How a Modelled Antibody Fv Meets a Bacterial NIL Domain Protein

The target is a NIL domain-containing protein from bacteria; the stretch shown may be one domain of a longer chain. The binder is an antibody Fv, one heavy and one light variable domain. Every complex here is a computed model, and each verdict on binding is read from such models, not from an experiment.

Target sequence: MARMRVRLTFPSELVQQPIIYRLVKDFDIVPNIRRADVRADHGWMVLELEAAEDGLERGVAWLKTQGVTVDPIERDVVLP

Starting design, heavy then light chain: VH: QVQLQESGAEVMKPGASVKISCKATGYTYTNLIMEWVKQRPGHGLEWIGEIKLQKGTTYYNEKFKGKATFTADTSSNTAYMQLSSLTSEDSAVYYCARNSGLGFYWGQGTTLTVSS VL: DIELTQSPATLSVTPGDSVSLSCRASQSVYRNLHWYQQKSHESPRLLIKYISQLESGIPSRFSGSGSGTDFTLSINSVETEDFGMYFCQQTLSDPTTFGGGTKLEIK

Structure prediction before any mutation:
């Protein structure tokens, strides 16, 4: 099991897609929402993701393919 | 490496019930969701529903509520589908499957024939 | 439920031809659309996932394109082993659904 913290940014066409549901169901990822601001025409979230390392890798790749911007958050400086 | 192995073909009489099994081997992720799909000539592929093996929770396509019942044995990583009150409309090939971002896996199919 | 409509129902071609198969969704499935090949008495074989990602072991003559509601599977220079049924599948929402299929047959 591995863990990562990411900032996701959604363009307007993706705000309505059930991204969090798909991450759980299709990638066996356990998300923990740390911060979010989701509006009708854009949004972002800071998530902590826990899954098998391969599942995290595939889930992040899938997010990028969908058009979500994924920015990893550095862990070495701050405790989670 | 992941394999979904279904039970063998069945020939049943109308009104009977049948239970089809699907055993997963080589699946390394914690939460296996097993899906079931019906295929008849001329009707294509129809998703019947799914079961989360670890929790036992189910979700059924409305078209199959009352026809199909899912159960699971987590110790053997095996899912079961029971079809009740069989009619000729239930004659089909039934697949178990897992179609997700972690992989697309299908059983070999179980042929069910319902005839008098 | 999201309905997937495939066309044509049957496509007759000579080996070496290039073909395109269509799948249309009743509402947007975003990029959650997959393509399968199925030969007689076999389970479906995944060709392409998430519109355009070629599955490992699938020949590069297969490709996928499209977005939202309109999707295309292309086969460049059809080979004799390519004849059979082709299905699209959406996995955006439950129940997940399949198209009615396109039969690719020898002319």
């Amino acid at each position: 099991m591995a863990r990562m913290r990411v900032r996701l940014t959604f363009p307007s066409e993706l705000v309505q897609q059930p991204i969090i549901y798909r991450l759980v169901k299709d990638f066996d990822i356990v998300p923990n929402i740390r911060r979010a601001d989701v509006r009708a025409d854009h949004g972002w979230m800071v998530l902590e993701l826990e899954a098998a390392e391969d599942g995290l890798e595939r889930g992040v790749a899938w997010l990028k393919t969908q058009g979500v911007t994924v920015d990893p958050i550095e862990r070495d400086v701050v405790l989670p | 490496q992941v394999q979904l192995q279904e039970s063998g073909a069945e020939v049943m009489k109308p009104g009977a019930s049948v239970k089809i099994s699907c055993k997963a081997t080589g699946y390394t992720y914690t939460n296996l969701i097993m899906e079931w799909v019906k295929q008849r000539p001329g009707h294509g592929l129809e998703w019947i529903g799914e079961i989360k093996l670890q929790k036992g929770t189910t979700y059924y396509n409305e078209k199959f509520k009352g026809k199909a019942t899912f159960t699971a044995d987590t110790s053997s990583n095996t899912a079961y589908m029971q079809l009740s009150s069989l009619t000729s409309e239930d004659s089909a090939v039934y697949y178990c499957a897992r179609n997700s971002g972690l992989g697309f896996y299908w059983g070999q199919g179980t042929t069910l024939t319902v005839s008098s | 439920d999201i309905e997937l409509t495939q066309s044509p129902a049957t496509l007759s071609v000579t080996p070496g031809d290039s073909v395109s198969l269509s799948c249309r969704a009743s509402q947007s499935v975003y990029r959650n659309l997959h393509w399968y090949q199925q030969k007689s008495h076999e389970s479906p074989r995944l060709l392409i996932k998430y519109i355009s990602q070629l599955e490992s072991g699938i020949p590069s003559r297969f490709s996928g394109s499209g977005s939202g509601t309109d999707f295309t599977l292309s086969i460049n220079s059809v080979e004799t082993e390519d004849f059979g049924m082709y299905f699209c599948q959406q996995t955006l929402s439950d129940p997940t659904t399949f198209g009615g299929g396109t039969k690719l047959e020898i002319k």

Residues are counted sequentially along each chain shown, not by an antibody numbering scheme.

In the starting model, the heavy chain covers the target's Lys25 to Asp28 and reaches Ala52, Asp54 and Arg58. Heavy Glu50 pairs its charge with target Lys25, and the third heavy CDR loop (CDR-H3) runs along target Asp26 and Phe27. The light chain takes the neighbouring ground: its Tyr30 and Leu92 sit by target Gln17, its Tyr50 lies against target Trp62, and its Asp94 forms a salt bridge with target Lys25. Most of this surface is helical, and it mixes charged residues with a few greasy ones.

Each trial makes one or two swaps in the reference, meaning the best design so far. A swap is carried forward only if the new design is predicted to beat the reference.

Trial 1. Swapping in heavy Gly101 to Ala and light Tyr50 to His is predicted to leave a much weaker binder of the target, so the reference stays as it is. Heavy Gly101, in CDR-H3, shares a backbone-to-backbone hydrogen bond with target Asp26, while light Tyr50, in CDR-L2, rests on target Trp62. The model finds no trustworthy placement for the variant, so there are no new contacts to compare. Histidine's smaller, more polar ring may suit Trp62 less well, but the pair cannot be separated.

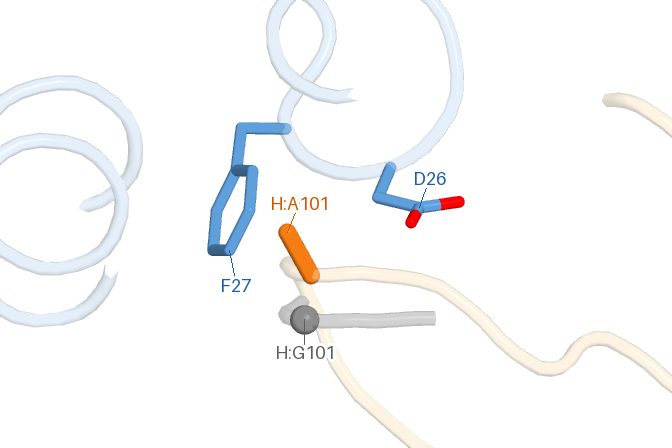
Close-up of heavy Gly101 to Ala, laid onto the earlier design's pose, with the old side chain gray, the new one orange, and target Asp26 and Phe27 blue. Throughout, dashed lines are the polar contacts of just the one model drawn; the text counts only contacts that most of the models share.

Trial 2. Light Tyr30 to His with light Asn32 to His yields a binder that, in the model, grips the target far less firmly than the reference, which is kept. Both residues sit in CDR-L1. Tyr30 lies against target Leu14 and Gln17, and the side chain of Asn32 hydrogen-bonds to Gln17. With two histidines the predicted pose is too uncertain to read. One plausible factor is that histidine offers greasy Leu14 a smaller, more polar surface than tyrosine does.

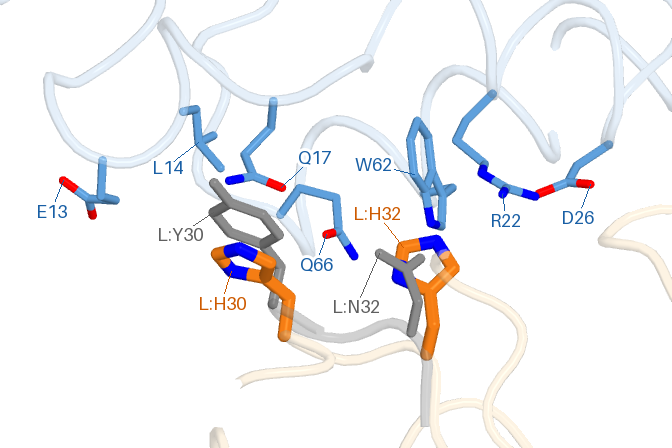
Close-up of light Tyr30 to His and light Asn32 to His, near target Leu14, Gln17 and Trp62.

Trial 3. Heavy Arg98 to Asn together with light Tyr50 to Phe is expected to leave binding about as it is, and the reference does not change. The side chain of heavy Arg98, in CDR-H3, hydrogen-bonds to the backbone of target Lys25; Asn98 makes no lasting contact. Phe50 still lies on target Trp62 and also touches Thr65. Elsewhere, heavy Tyr29 now meets target Arg58, and heavy Thr30 meets Ala52 and makes a backbone hydrogen bond to Asp54. These gains may offset the lost arginine contact, and the aromatic ring at light 50 survives without its hydroxyl.

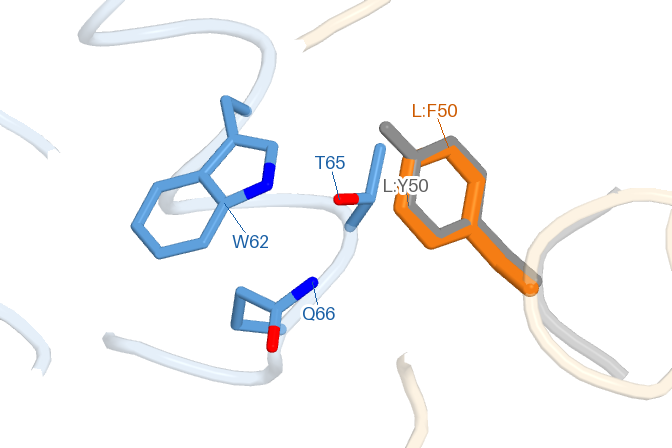
Close-up of light Tyr50 to Phe, with the old binder laid onto the new pose, beside target Trp62, Thr65 and Gln66.

Trial 4. If the binder takes on heavy Leu102 to Ile and light Asp94 to Tyr, its complex with the target is predicted to form far less readily, and the reference stands. Heavy Leu102, in CDR-H3, lies against target Phe27 and makes backbone hydrogen bonds to Asp26 and Arg58. Light Asp94, in CDR-L3, hydrogen-bonds to target Tyr21 and forms a salt bridge with Lys25. No reliable pose emerges for the variant. Tyrosine carries no charge to answer Lys25, which is a likely cost, though leucine to isoleucine may contribute too.

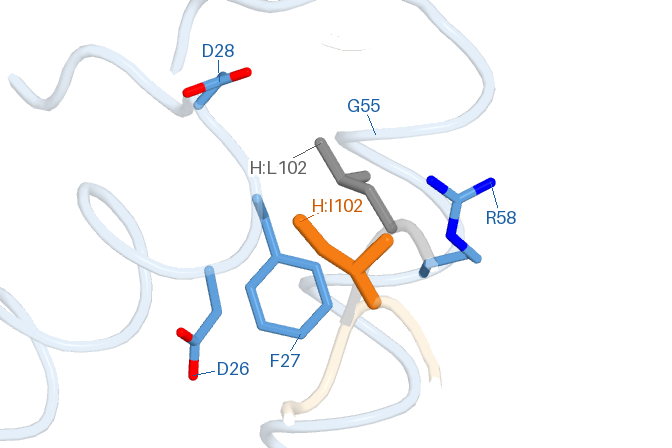
Close-up of heavy Leu102 to Ile, near target Asp26, Phe27 and Arg58.

Trial 5. According to the structural model, heavy Thr57 to Arg leaves binding to the target essentially unaffected, so the reference is unchanged. Thr57 belongs to CDR-H2 but has no lasting contact with the target, and neither does the arginine that replaces it. A side chain that stays clear of the target probably has little chance to help or harm, even when it brings a new charge.

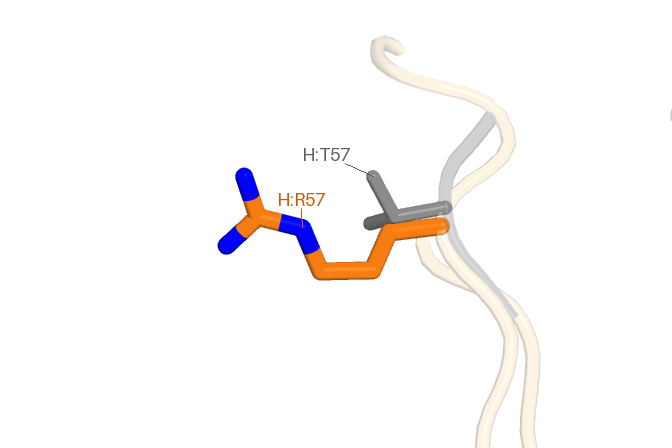
Close-up of heavy Thr57 to Arg, with no target residue close enough to be drawn.

Trial 6. With heavy Ser100 to Asp and heavy Gly101 to Ile in place, the binder plausibly binds the target better, and this design becomes the new reference. In CDR-H3, Ser100 touches target Asp26 and its side chain hydrogen-bonds to that residue's backbone, while Gly101 shares a backbone hydrogen bond with Asp26. Those contacts give way to a salt bridge from Asp100 to target Arg58, and Ile101 settles against Arg58, Ala61, Trp62 and Thr65. Heavy Lys55 also gains a salt bridge with target Asp28. Added charge pairing and greasy contact probably both matter, but this trial cannot divide the credit.

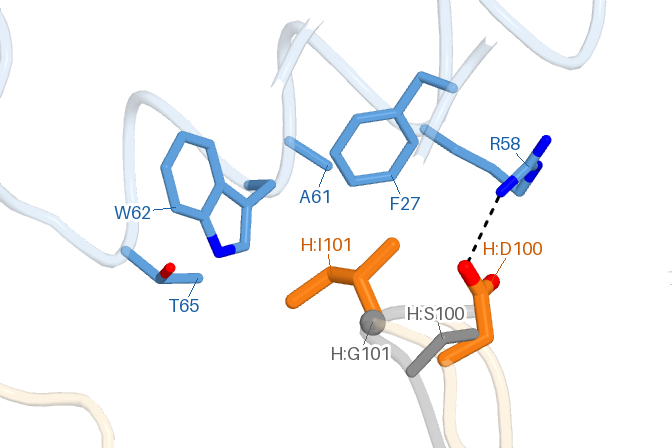
Close-up of heavy Ser100 to Asp and heavy Gly101 to Ile, with the old binder laid onto the new pose, around target Arg58, Ala61, Trp62 and Thr65.

Trial 7. Swapping in heavy Arg98 to Met and light Tyr30 to Gln is predicted to leave a much weaker binder, and the reference is retained. In the reference, heavy Arg98 sits near target Arg58, a pairing of like charges, and light Tyr30 lies over target Glu13, Leu14 and Gln17. The variant has no dependable pose. Since methionine would remove the like-charge clash, the loss of tyrosine's aromatic ring looks the likelier problem, though the trial does not isolate it.

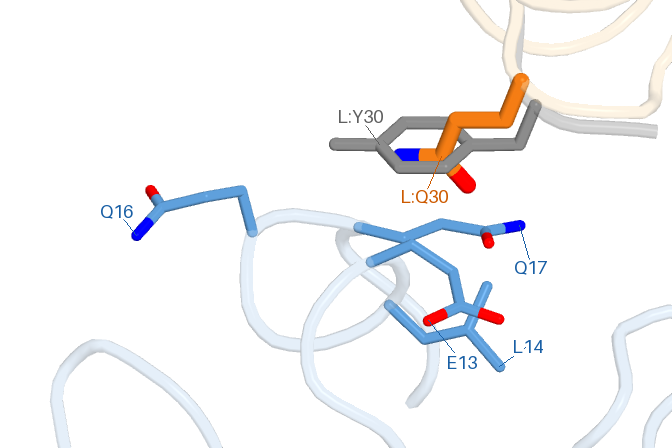
Close-up of light Tyr30 to Gln, laid onto the earlier design's pose, near target Glu13, Leu14 and Gln17.

Trial 8. Light Arg31 to His with light Tyr50 to Trp yields a binder that is predicted to grip the target far less firmly than the reference, which remains in place. The side chain of Arg31, in CDR-L1, hydrogen-bonds to the backbone of target Thr65 and lies on Gln66; His31 keeps only the Gln66 contact. Trp50 touches Trp62 and Thr65, just as Tyr50 does. Heavy Ile33 lets go of target Asp26, while heavy Thr30 meets Asp54 and light Asn32 hydrogen-bonds to Arg22. The lost hydrogen bond may hurt, but these modest changes do not explain so large a drop.

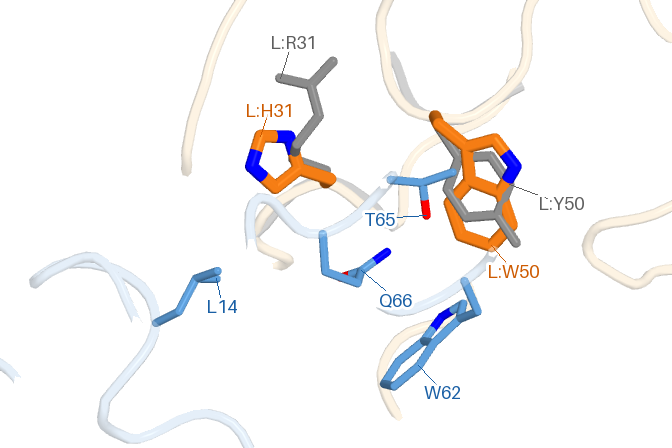
Close-up of light Arg31 to His and light Tyr50 to Trp, beside target Trp62, Thr65 and Gln66.

Trial 9. Heavy Glu50 to Tyr is expected to weaken binding, so the reference holds. Glu50, in CDR-H2, forms a salt bridge with target Lys25, although it also sits near the like charge of Asp26. Tyr50 still lies against Lys25 but has no charge to pair with it. This is a single swap, so the predicted loss belongs to this position: here, opposite charge seems worth more than an aromatic surface.

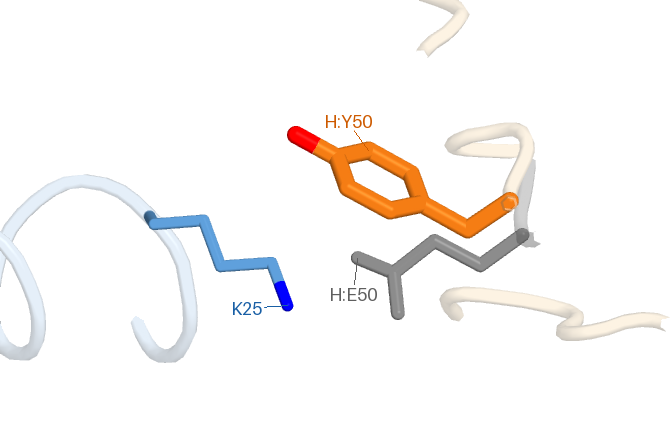
Close-up of heavy Glu50 to Tyr, beside target Lys25.

Trial 10. If the binder undergoes light Leu92 to Trp, its complex with the target is predicted to form more readily, and the variant becomes the new reference. Leu92, in CDR-L3, touches target Gln17 and makes a backbone hydrogen bond to Arg22. Trp92 keeps both contacts and extends to Ile19 and Trp62. Light Tyr30 also gains a hydrogen bond to Gln17 and heavy Asp100 lies against Arg58, while heavy Ile33 loses touch with Asp26. The larger aromatic side chain probably helps by covering more of the target's greasy surface.

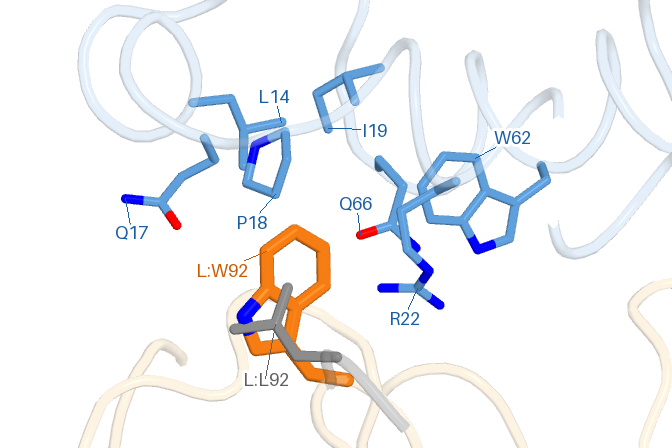
Close-up of light Leu92 to Trp, among target Gln17, Ile19, Arg22 and Trp62.

Trial 11. According to the structural model, heavy Ile101 to Gly sharply decreases binding to the target, and the reference is kept. Ile101 lies against target Arg58, Ala61, Trp62 and Thr65; Gly101 only grazes Phe27, Arg58 and Trp62. Next door, Asp100 trades its salt bridge with Arg58 for a backbone hydrogen bond to the same residue. Heavy Ile33 and Leu102 pick up contacts with Asp26 and Trp62, respectively, without rescuing the design. Glycine has no side chain to fill the greasy patch, the likely reason for the loss.

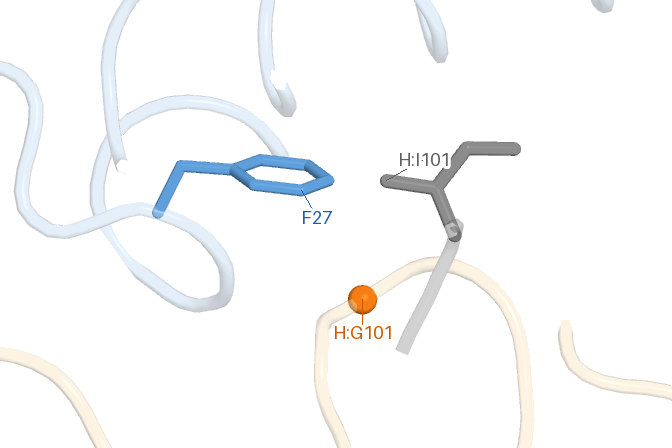
Close-up of heavy Ile101 to Gly, with the old binder laid onto the new pose, near target Phe27.

Trial 12. With heavy Ile101 to Phe and light Asp94 to Arg in place, the binder plausibly binds the target much worse, so the reference is not replaced. Phe101 touches everything Ile101 does and adds Phe27. Light Asp94 gives up its salt bridge with target Lys25; Arg94 instead sits near Lys25 with the same charge, while pairing with Asp26. Heavy Glu50 loses its own salt bridge with Lys25, and heavy Tyr59 and Thr30 lose their contacts with Lys25 and Ala52. The reversed charge by Lys25 is the likelier culprit, but phenylalanine is not cleared.

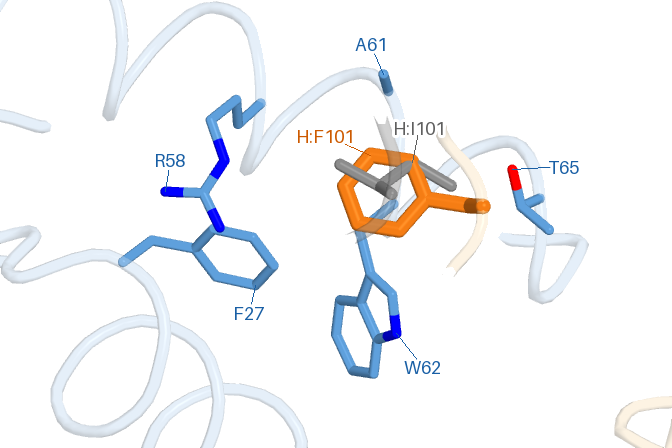
Close-up of heavy Ile101 to Phe, among target Phe27, Arg58, Ala61, Trp62 and Thr65.

Trial 13. Swapping in heavy Leu53 to Ile is predicted to leave an equally good binder of the target, and the reference carries on unchanged. Position 53 is in CDR-H2, yet neither leucine nor isoleucine makes a lasting contact with the target. The two side chains are also alike in size and greasiness, so a flat result is unsurprising.

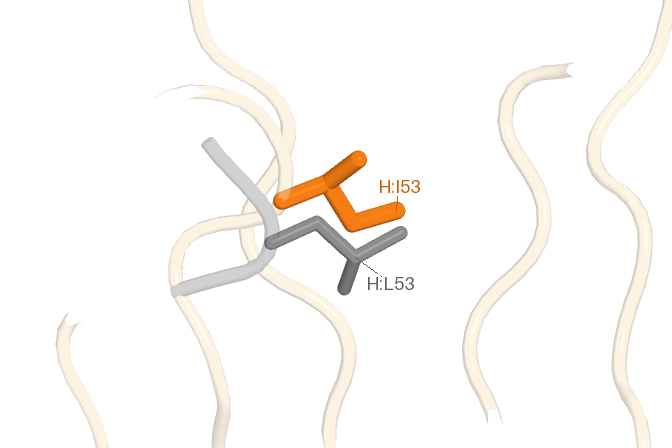
Close-up of heavy Leu53 to Ile, with no target residue close enough to be drawn.

Trial 14. Heavy Lys52 to Glu with heavy Tyr59 to Arg yields a binder that, by prediction, grips the target far less firmly than the reference, which stays. Both positions are in or beside CDR-H2. The side chain of Lys52 hydrogen-bonds to the backbone of target Lys25 and forms a salt bridge with Asp28, and Tyr59 lies against Lys25. The variant's pose cannot be trusted. The swaps would put a negative charge near Asp28 and a positive one near Lys25, so repulsion is a reasonable suspicion at either site.

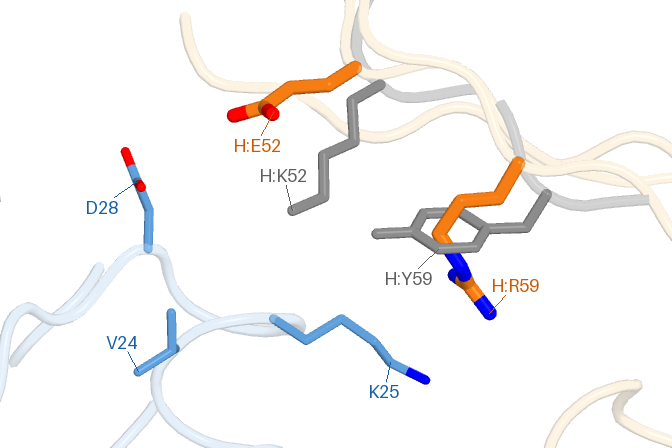
Close-up of heavy Lys52 to Glu and heavy Tyr59 to Arg, near target Lys25 and Asp28.

Trial 15. Light Arg31 to Ser together with light Gln53 to Pro is expected to weaken binding, and the reference does not move. Arg31 lies against target Gln66; the shorter Ser31 instead hydrogen-bonds to Gln66 and to the backbone of Thr65. Gln53, in CDR-L2, has only a glancing contact with Thr65, which proline loses. Heavy Asp100 also stops lying against Arg58, though far from either swap in sequence. Serine's smaller contact surface may cost something, but the contacts do not clearly account for the result.

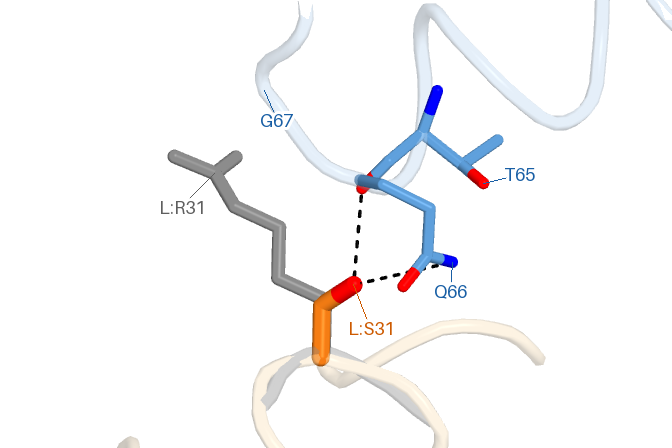
Close-up of light Arg31 to Ser, beside target Thr65, Gln66 and Gly67.

Trial 16. If heavy Lys52 to Asp is made, the complex with the target is predicted to form far less readily, and the reference survives. Lys52 is the residue that bonds to the backbone of target Lys25 and pairs its charge with Asp28. With aspartate there, the model again gives no credible pose. This swap stands alone, so the predicted loss belongs to position 52, where a negative charge near Asp28 probably repels rather than attracts.

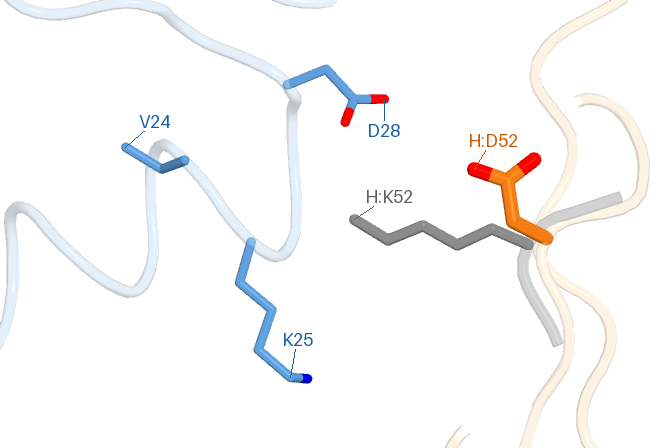
Close-up of heavy Lys52 to Asp, laid onto the earlier design's pose, near target Lys25 and Asp28.

Trial 17. According to the structural model, heavy Lys52 to Arg with heavy Gly103 to Val increases binding to the target, and the pair is carried into a new reference. Arg52 keeps the hydrogen bond to the backbone of target Lys25 but moves its salt bridge from Asp28 to Asp26, despite sitting near the like charge of Lys25. Position 103, in CDR-H3, has no lasting contact before or after. Nearby, Ile101 reaches Phe27 and Leu102 meets Asp26 and Trp62, while heavy Asn31 loses its hydrogen bond to Asp28. Keeping a positive charge at 52 fits the gain, but valine's share is unknown.

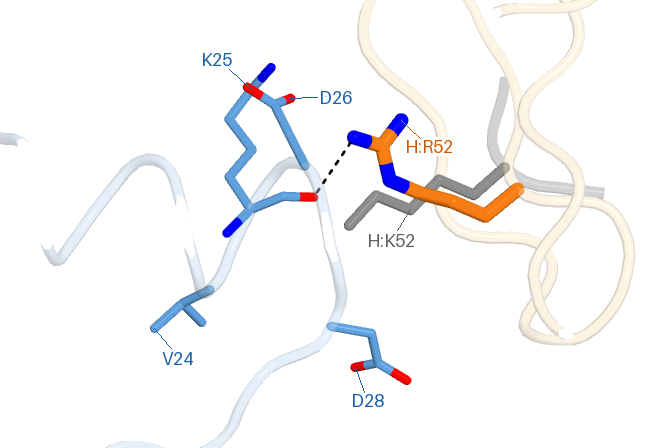
Close-up of heavy Lys52 to Arg, among target Lys25, Asp26 and Asp28.

Trial 18. With heavy Ile101 to His in place, the binder plausibly binds the target much worse, and the reference remains. Ile101 now lies against target Phe27, Arg58 and Trp62, but His101 keeps only Arg58. Light Arg31 gains a hydrogen bond to the backbone of Thr65, and light Asp94 a salt bridge with Arg22, yet neither makes up the difference. Histidine is more polar than isoleucine, which probably suits the greasy Phe27 and Trp62 poorly.

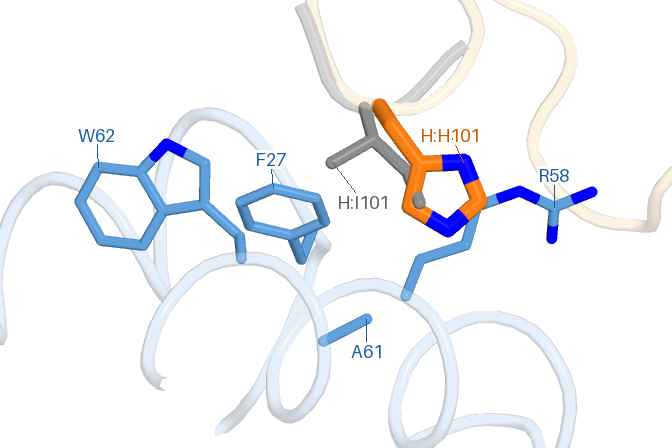
Close-up of heavy Ile101 to His, near target Phe27, Arg58, Ala61 and Trp62.

The best design overall is therefore the one from trial 17. It differs from the start by heavy Lys52 to Arg, Ser100 to Asp, Gly101 to Ile and Gly103 to Val, and by light Leu92 to Trp. It is predicted to bind far better than the starting design, with a confidently modelled interface.

Final design, heavy then light chain: VH: QVQLQESGAEVMKPGASVKISCKATGYTYTNLIMEWVKQRPGHGLEWIGEIRLQKGTTYYNEKFKGKATFTADTSSNTAYMQLSSLTSEDSAVYYCARNDILVFYWGQGTTLTVSS VL: DIELTQSPATLSVTPGDSVSLSCRASQSVYRNLHWYQQKSHESPRLLIKYISQLESGIPSRFSGSGSGTDFTLSINSVETEDFGMYFCQQTWSDPTTFGGGTKLEIK

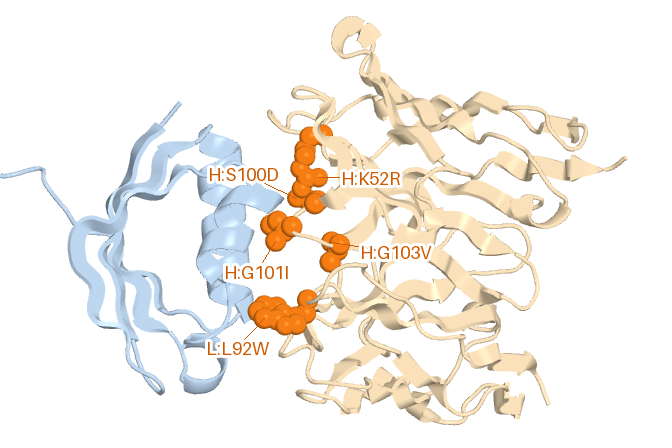
The whole final complex, with the target pale blue, the binder pale orange, and the side chains that differ from the start shown as orange spheres.

What does this target want from a binder? The predictions favor a greasy centre ringed by matched charges. At heavy 101, isoleucine suits the patch around target Phe27 and Trp62; glycine and histidine each lose heavily on their own, while alanine and phenylalanine fail only in company. At light 92, tryptophan improves on leucine by covering more of the same region.

Around that centre, charge decides much. Heavy 52 should be positive to face target Asp26 and Asp28: aspartate alone is ruinous in the model, and glutamate fails alongside another swap. Heavy 50 should stay negative for target Lys25. Light 94 probably should too, although its tyrosine and arginine variants were both tested with partners. Heavy Asp100 pairs well with target Arg58, but its gain arrived together with Ile101.

Light 30 and light 50 appear to want aromatic side chains. Tyrosine serves at both, and phenylalanine is tolerated at 50; tryptophan at 50 fails in a pair, so an aromatic ring alone may not be enough. Arginine at light 31 looks worth keeping, with similar doubt. Heavy 53 and 57 lie clear of the target, and the swaps tried there change little. Above all, avoid placing negative charge near Asp26 and Asp28, positive charge at light 94 near Lys25, or a polar or missing side chain against the greasy patch.